A histidine on a loop of the target, a cupin from Actinomycetes, meets three side chains of a 75-residue helical minibinder at once: a phenylalanine, a leucine and a tyrosine.

Target sequence: MTDHPAVTQVDALAAELLAEAGTHHSRRASRTLVTGTSQRATLIALSEGAELAEHDSPPAATLFVVTGTVRLHTHDDGAILAAGQLTSVPSERHGLIALTDAAVLLTVALR

Starting binder: SELAERLARELAREVFRIIRENPRKSEEELIRMGEDAARRIVAEALREGADPKELAGILEDLFQDAKILVGVYAQ

Predicted starting complex, target first:
């Protein structure tokens, strides 16, 4: 078997995951792209209106919007992010809703 | 729906506990444990009188939640 550098074409994968999300009852699909003891990176596709429920998260995470538009909300606040935008993810309880079909890259520091 | 949101939050809490308590298990094993938790959560809601048709859809959502959360947060 031939080893190749681990390079992910994120925009193409986002389109693939959005197609997968559109055919599943949950209207969501994901794929973890980077694993390790220090970090993980996961691409998440959400059909319009689909959500990730509110939950606490580790203290260090970023969310980058690959395509579409999402709303990242906490109890008292929220931000709308569009393709090309990045934010740090709050450590308090937060949720995510897709305002269009959308794909986001969530990177989490583990240590 | 409020039922779906409540059960999703309960599942998330259980998945974080599963991840925290099982640092040596594989991602696949953690997902399976999360799915087992989803089944228990739905079974309790069914016993409490929730609509079985609604719960079937919620269960599929909870399975995907377990996969997503383990993928994002497992060590």
């Amino acid at each position: 078997m031939t080893d190749h550098p681990a390079v992910t074409q994120v925009d193409a994968l986002a389109a693939e995951l959005l197609a997968e999300a559109g055919t599943h009852h949950s209207r969501r699909a994901s794929r973890t792209l980077v694993t390790g003891t220090s970090q993980r990176a996961t691409l998440i596709a959400l059909s319009e209106g689909a959500e990730l429920a509110e939950h606490d998260s580790p203290p260090a995470a970023t969310l980058f919007v690959v395509t579409g538009t999402v709303r990242l909300h906490t109890h008292d606040d929220g931000a709308i992010l569009a393709a090309g935008q990045l934010t740090s993810v709050p450590s308090e309880r937060h949720g995510l809703i897709a305002l269009t079909d959308a794909a986001v890259l969530l990177t989490v520091a583990l240590r | 729906s409020e039922l779906a949101e409540r059960l999703a939050r309960e599942l998330a809490r259980e998945v974080f506990r599963i991840i925290r308590e099982n640092p040596r298990k594989s991602e696949e094993e953690l997902i399976r444990m999360g799915e087992d938790a989803a089944r228990r959560i739905v079974a309790e809601a069914l016993r409490e009188g929730a609509d079985p048709k609604e719960l079937a859809g919620i269960l599929e959502d909870l399975f995907q939640d377990a996969k997503i959360l383990v993928g994002v947060y497992a060590q």

That histidine is His55. Beside it, the binder's third helix lies across target strands bearing two arginines, Arg28 and Arg40. All structures and binding changes described here are computed predictions, not experimental observations. Each mutant is compared with the template, meaning the best design so far.

## Mutant 1: L69Y and G71M

Together, L69Y and G71M in helix 3 rank worse than the starting design. In the template, Leu69 rests against target His55, while the Gly71 backbone hydrogen-bonds to target Thr32, Arg40 and Thr42. The mutant cannot be placed reliably, so neither substitution can be singled out.

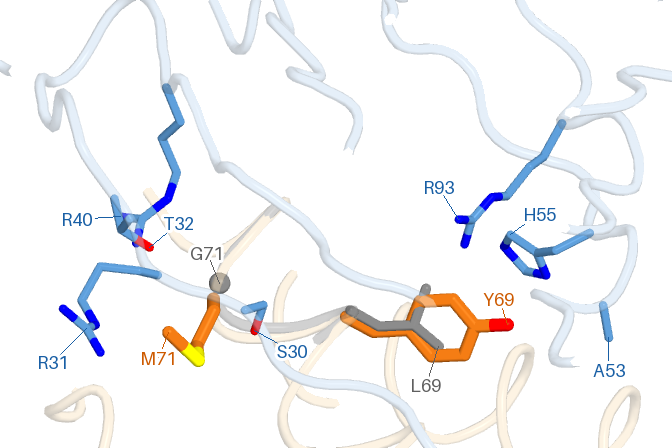
L69Y and G71M near target His55, Thr32 and Arg40, with old side chains gray, new ones orange and target residues blue. Only one of the repeated predictions is pictured each time, with dashes for its possible hydrogen bonds; the text counts only contacts that most of the models share.

## Mutant 2: F16L

F16L, in helix 1, outperforms the template by a wide margin in silico. Phe16 touches target His55 and Asp56, whereas leucine touches only His55. A smaller hydrophobic side chain may fit this loop more comfortably. Leu16 is carried forward.

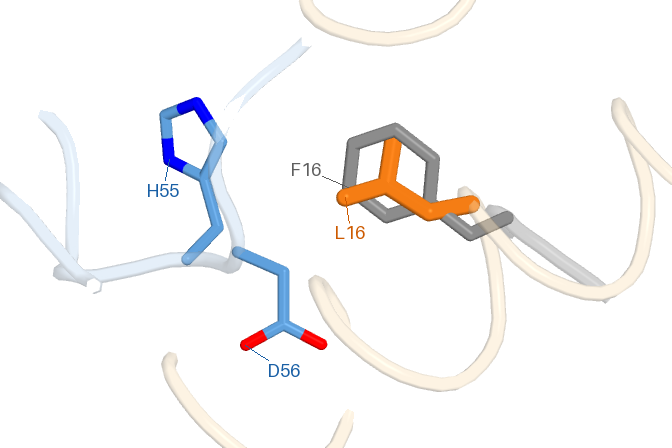
F16L beside target His55 and Asp56.

## Mutant 3: D61E

Predicted affinity falls with D61E in helix 3. Glutamate keeps the contacts with target Ser26 and Arg28 and adds a salt bridge to the latter, which binder Gln64 also now leans on. However, binder Gly57 loses its backbone hydrogen bond to target His25, suggesting that the longer side chain shifts the helix.

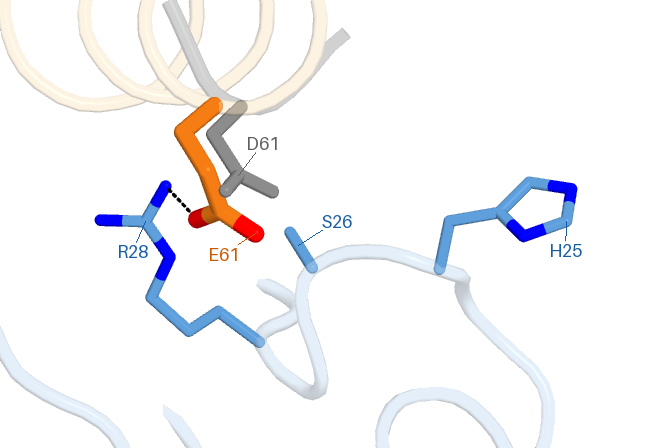
D61E with target His25, Ser26 and Arg28.

## Mutant 4: D65E

D65E, one turn along, is predicted to be deleterious. The salt bridge to target Arg28 survives, and hydrogen bonds form from Glu65 and Asp61 to the target backbone at Ala53 and Ser26, respectively. Yet binder Gln64 parts from target His24, and binder Leu69 from His55. The lost packing may outweigh the new bonds.

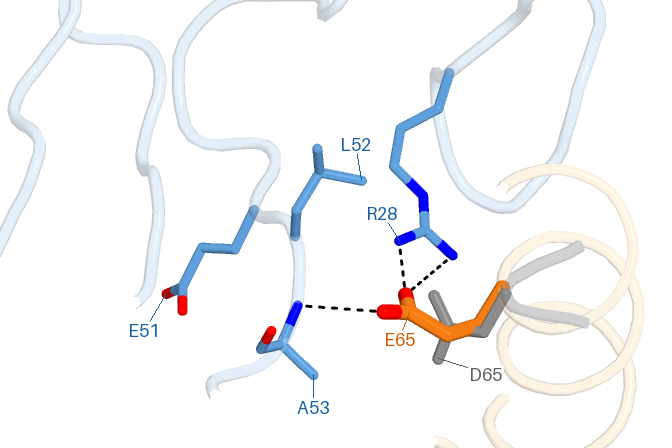
D65E near target Arg28 and Ala53.

## Mutant 5: G71M

On its own, G71M underperforms in silico. Methionine retains glycine's backbone hydrogen bonds and reaches target Ser30 and Arg31, but the bond from binder Gly57 to target His25 disappears. Bulk so close to the strands may displace the helix.

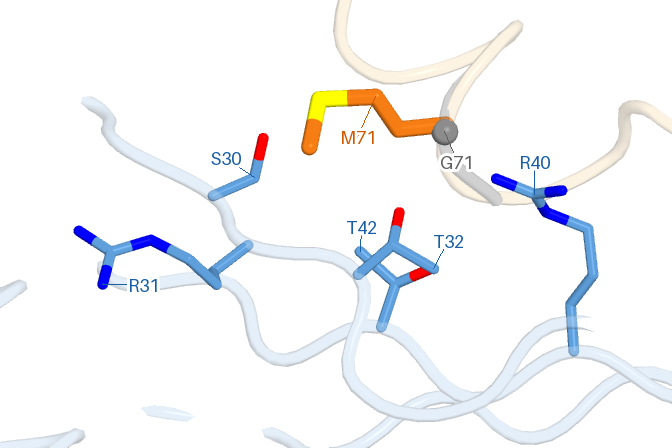
G71M among target Ser30, Arg31, Thr32, Arg40 and Thr42.

## Mutant 6: D61N

D61N is predicted to be neutral. Like aspartate, asparagine lies against target Ser26 and keeps the backbone hydrogen bond with Arg28. Read alongside D61E, this suggests that length matters more than charge here. The template retains Asp61.

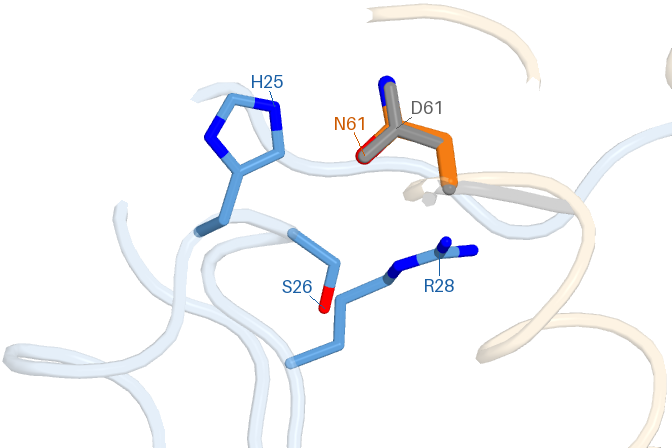
D61N with target His25, Ser26 and Arg28.

## Mutant 7: L69F

With L69F, predicted affinity rises. Both side chains contact target His55, but a flat aromatic ring probably offers the histidine a better surface than branched leucine does. Phe69 joins Leu16 in the template.

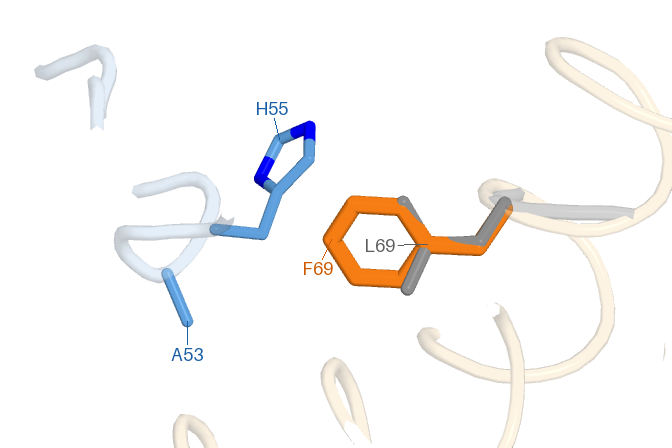
L69F beside target Ala53 and His55.

## Mutant 8: A74W

A74W, in the loop after helix 3, ranks far worse. The alanine backbone hydrogen-bonds to target Arg40, while tryptophan merely rests against that residue. Accommodating the large ring may pull the backbone out of bonding position.

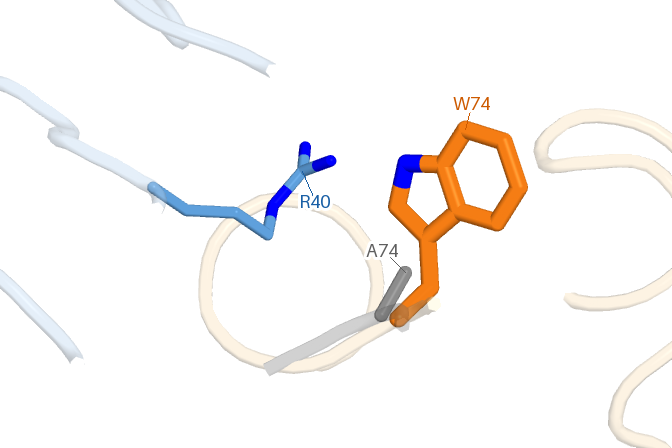
A74W next to target Arg40.

## Mutant 9: V70D and V72W

Combining V70D and V72W, late in helix 3, is predicted to be strongly deleterious. In the template, Val70 only grazes target Arg40, and Val72 sits against target Thr42 and Leu106. Tryptophan may crowd those strands, but without a dependable model of the complex, the cause stays open.

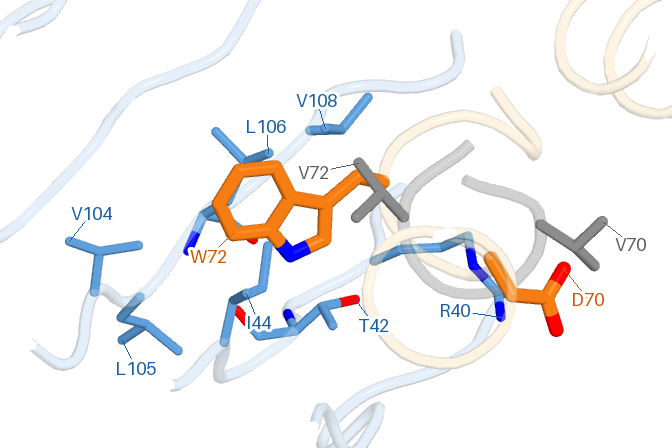
V70D and V72W laid onto the earlier design's pose, near target Arg40, Thr42 and Leu106.

## Mutant 10: D65E with Phe69 present

On the Phe69 template, D65E again ranks worse. It keeps the salt bridge to target Arg28 and reaches the Ala53 backbone, while binder Asp61 gains hydrogen bonds to target His25 and Ser26. Binder Gln64 once more loses target His24, a recurring cost that may explain the preference for aspartate.

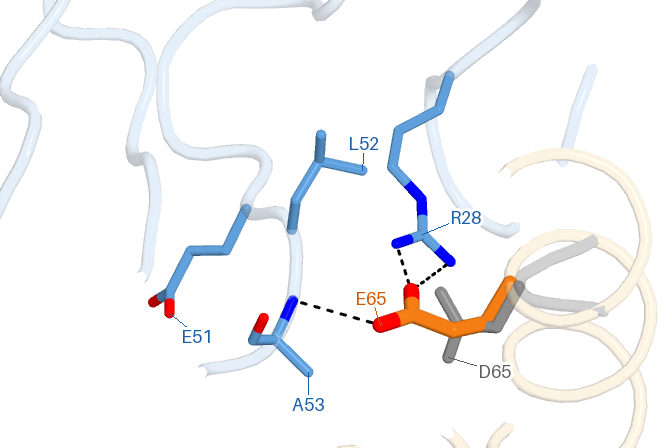
D65E with target Arg28, Leu52 and Ala53.

## Mutant 11: Y73H

Predicted affinity falls sharply with Y73H, at the end of helix 3. Tyrosine hydrogen-bonds to target His55 and nestles against both it and Val108. Histidine contacts only target Pro58, apparently unable to span the same site. A new contact between binder Ala12 and His55 does not compensate.

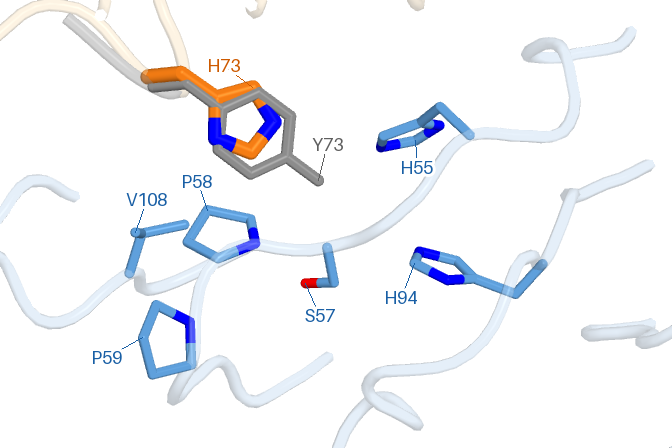
Y73H among target His55, Pro58 and Val108.

## Mutant 12: G57T and D65W

The helix 3 pair G57T and D65W greatly underperforms in silico. The template's Gly57 bonds through its backbone to target His25, and Asp65 pairs with target Arg28. Tryptophan cannot form that salt bridge, but the mutant's placement is uncertain and either substitution could contribute.

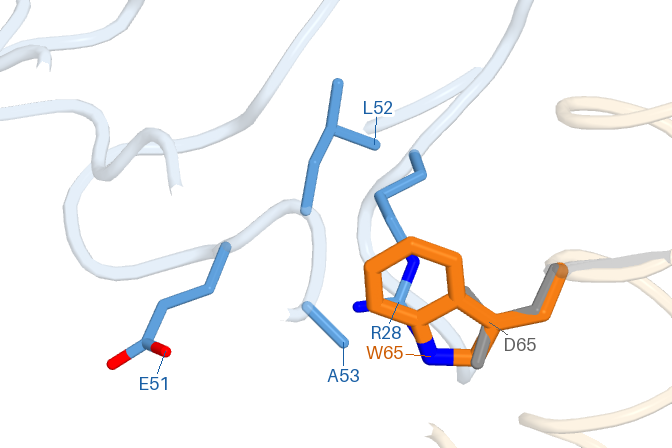
D65W near target Arg28, Glu51 and Leu52.

## Mutant 13: L16K and D65W

L16K with D65W ranks far worse. Lysine brings charge to where Leu16 meets target His55, and tryptophan again removes an acidic partner of target Arg28. Both are plausible liabilities, though no trustworthy bound arrangement emerges to distinguish them.

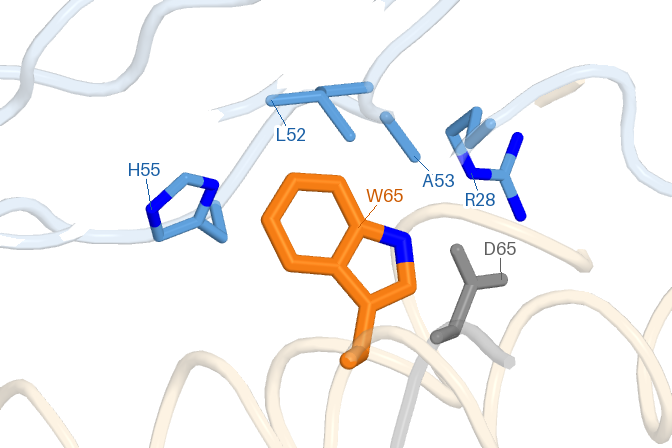
D65W near target Arg28 and His55.

## Mutant 14: L16M and V72A

L16M and V72A are jointly predicted to be beneficial. Methionine preserves the contact with target His55, while alanine only skims the surface around target Thr42 and Leu106 that valine pressed against. Binder Tyr73 now reaches Leu106, and binder Asp61 bonds to the target's Ser26 backbone. The smaller residue may let the helix settle, although neither substitution is tested alone. Both enter the template.

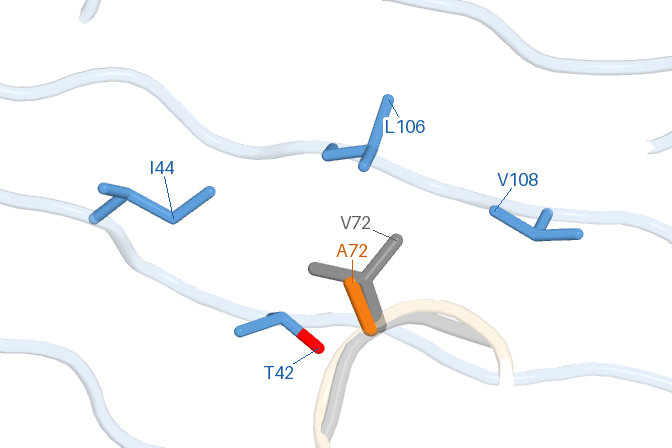
V72A facing target Thr42, Ile44, Leu106 and Val108.

## Mutant 15: F69G

F69G causes a large fall in predicted affinity. Glycine makes no lasting contact to replace the ring against target His55, and binder Tyr73 loses its hydrogen bond to that histidine. Binder Arg9 also approaches the like-charged target Arg93. New contacts, from binder Ala12 to His55 and Tyr73 to target Pro59, seem insufficient, and glycine may also loosen the helix.

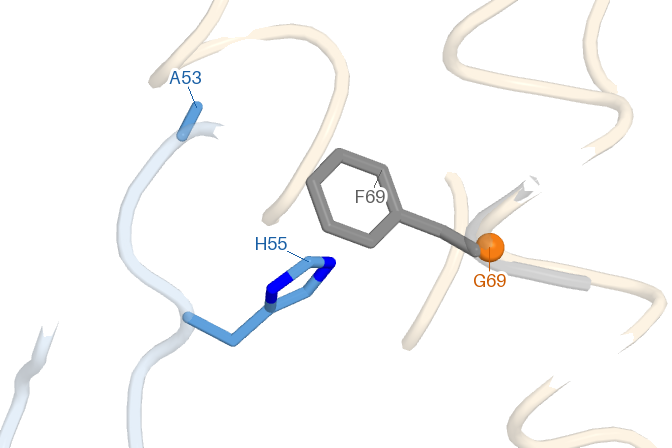
F69G beside target Ala53 and His55.

## Mutant 16: Q64H

Q64H, in helix 3, underperforms in silico. Histidine reproduces glutamine's packing against target His24 and Ser26 and its bond to the Arg28 backbone. Nearby, however, binder Asp61 loses its backbone hydrogen bond with Arg28, perhaps because the rigid ring disturbs the local fit.

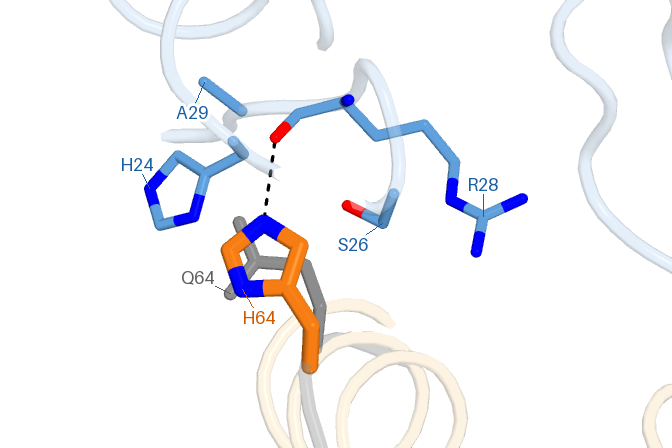
Q64H among target His24, Ser26 and Arg28.

## Mutant 17: D65E and G71S

Pairing D65E with G71S is predicted to be deleterious. Both positions keep their polar contacts, Glu65 adds the target's Ala53 backbone, and binder Ile68 meets target Ser30, but binder Asp61 loses its bond to target Ser26. Since D65E ranks worse alone, serine's effect is unclear.

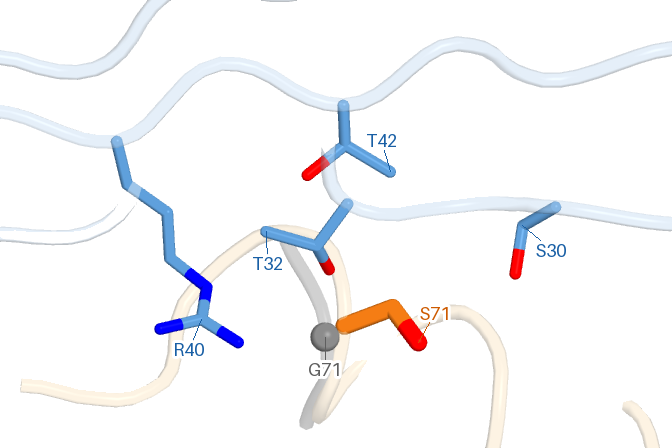
G71S near target Thr32, Arg40 and Thr42.

## What the predictions favor

The best design overall is mutant 14, which carries F16M, L69F and V72A relative to the start and ranks far better than it.

Final binder: SELAERLARELAREVMRIIRENPRKSEEELIRMGEDAARRIVAEALREGADPKELAGILEDLFQDAKIFVGAYAQ

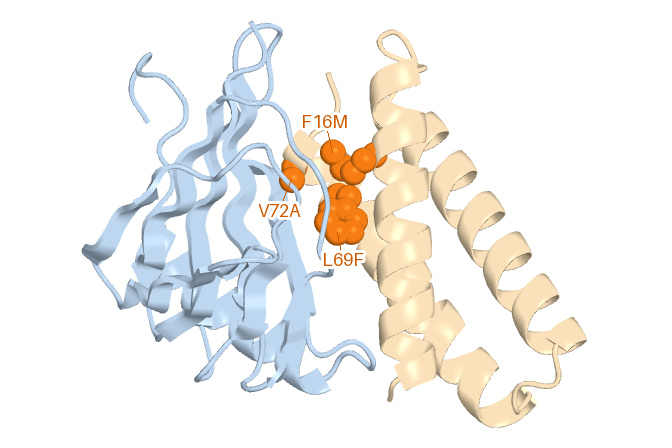
The final complex, with the target pale blue, the binder pale orange and side chains that differ from the start as orange spheres.

Around target His55, the predictions favor an aliphatic side chain, leucine or methionine, at binder position 16, phenylalanine at 69, and tyrosine at 73 for both packing and hydrogen bonding. Against the strands, they favor small residues: Gly71 and Ala74, whose backbones bond to target Arg40, and Ala72, at least alongside Met16. Binder Ile68 supplies hydrophobic contact with target Arg28 and Leu52, and binder Glu27 pairs with Arg40, though neither is varied.

Near target Arg28 and the loop from His24 to Ser26, the preferred binder residues are aspartate or asparagine at 61, glutamine at 64 and aspartate at 65. The changes to avoid are lengthening either aspartate, adding bulk at 71 or 74, and shrinking the aromatic residues at 69 or 73. At this site, a new contact often fails to raise predicted affinity when it comes at the expense of an existing one.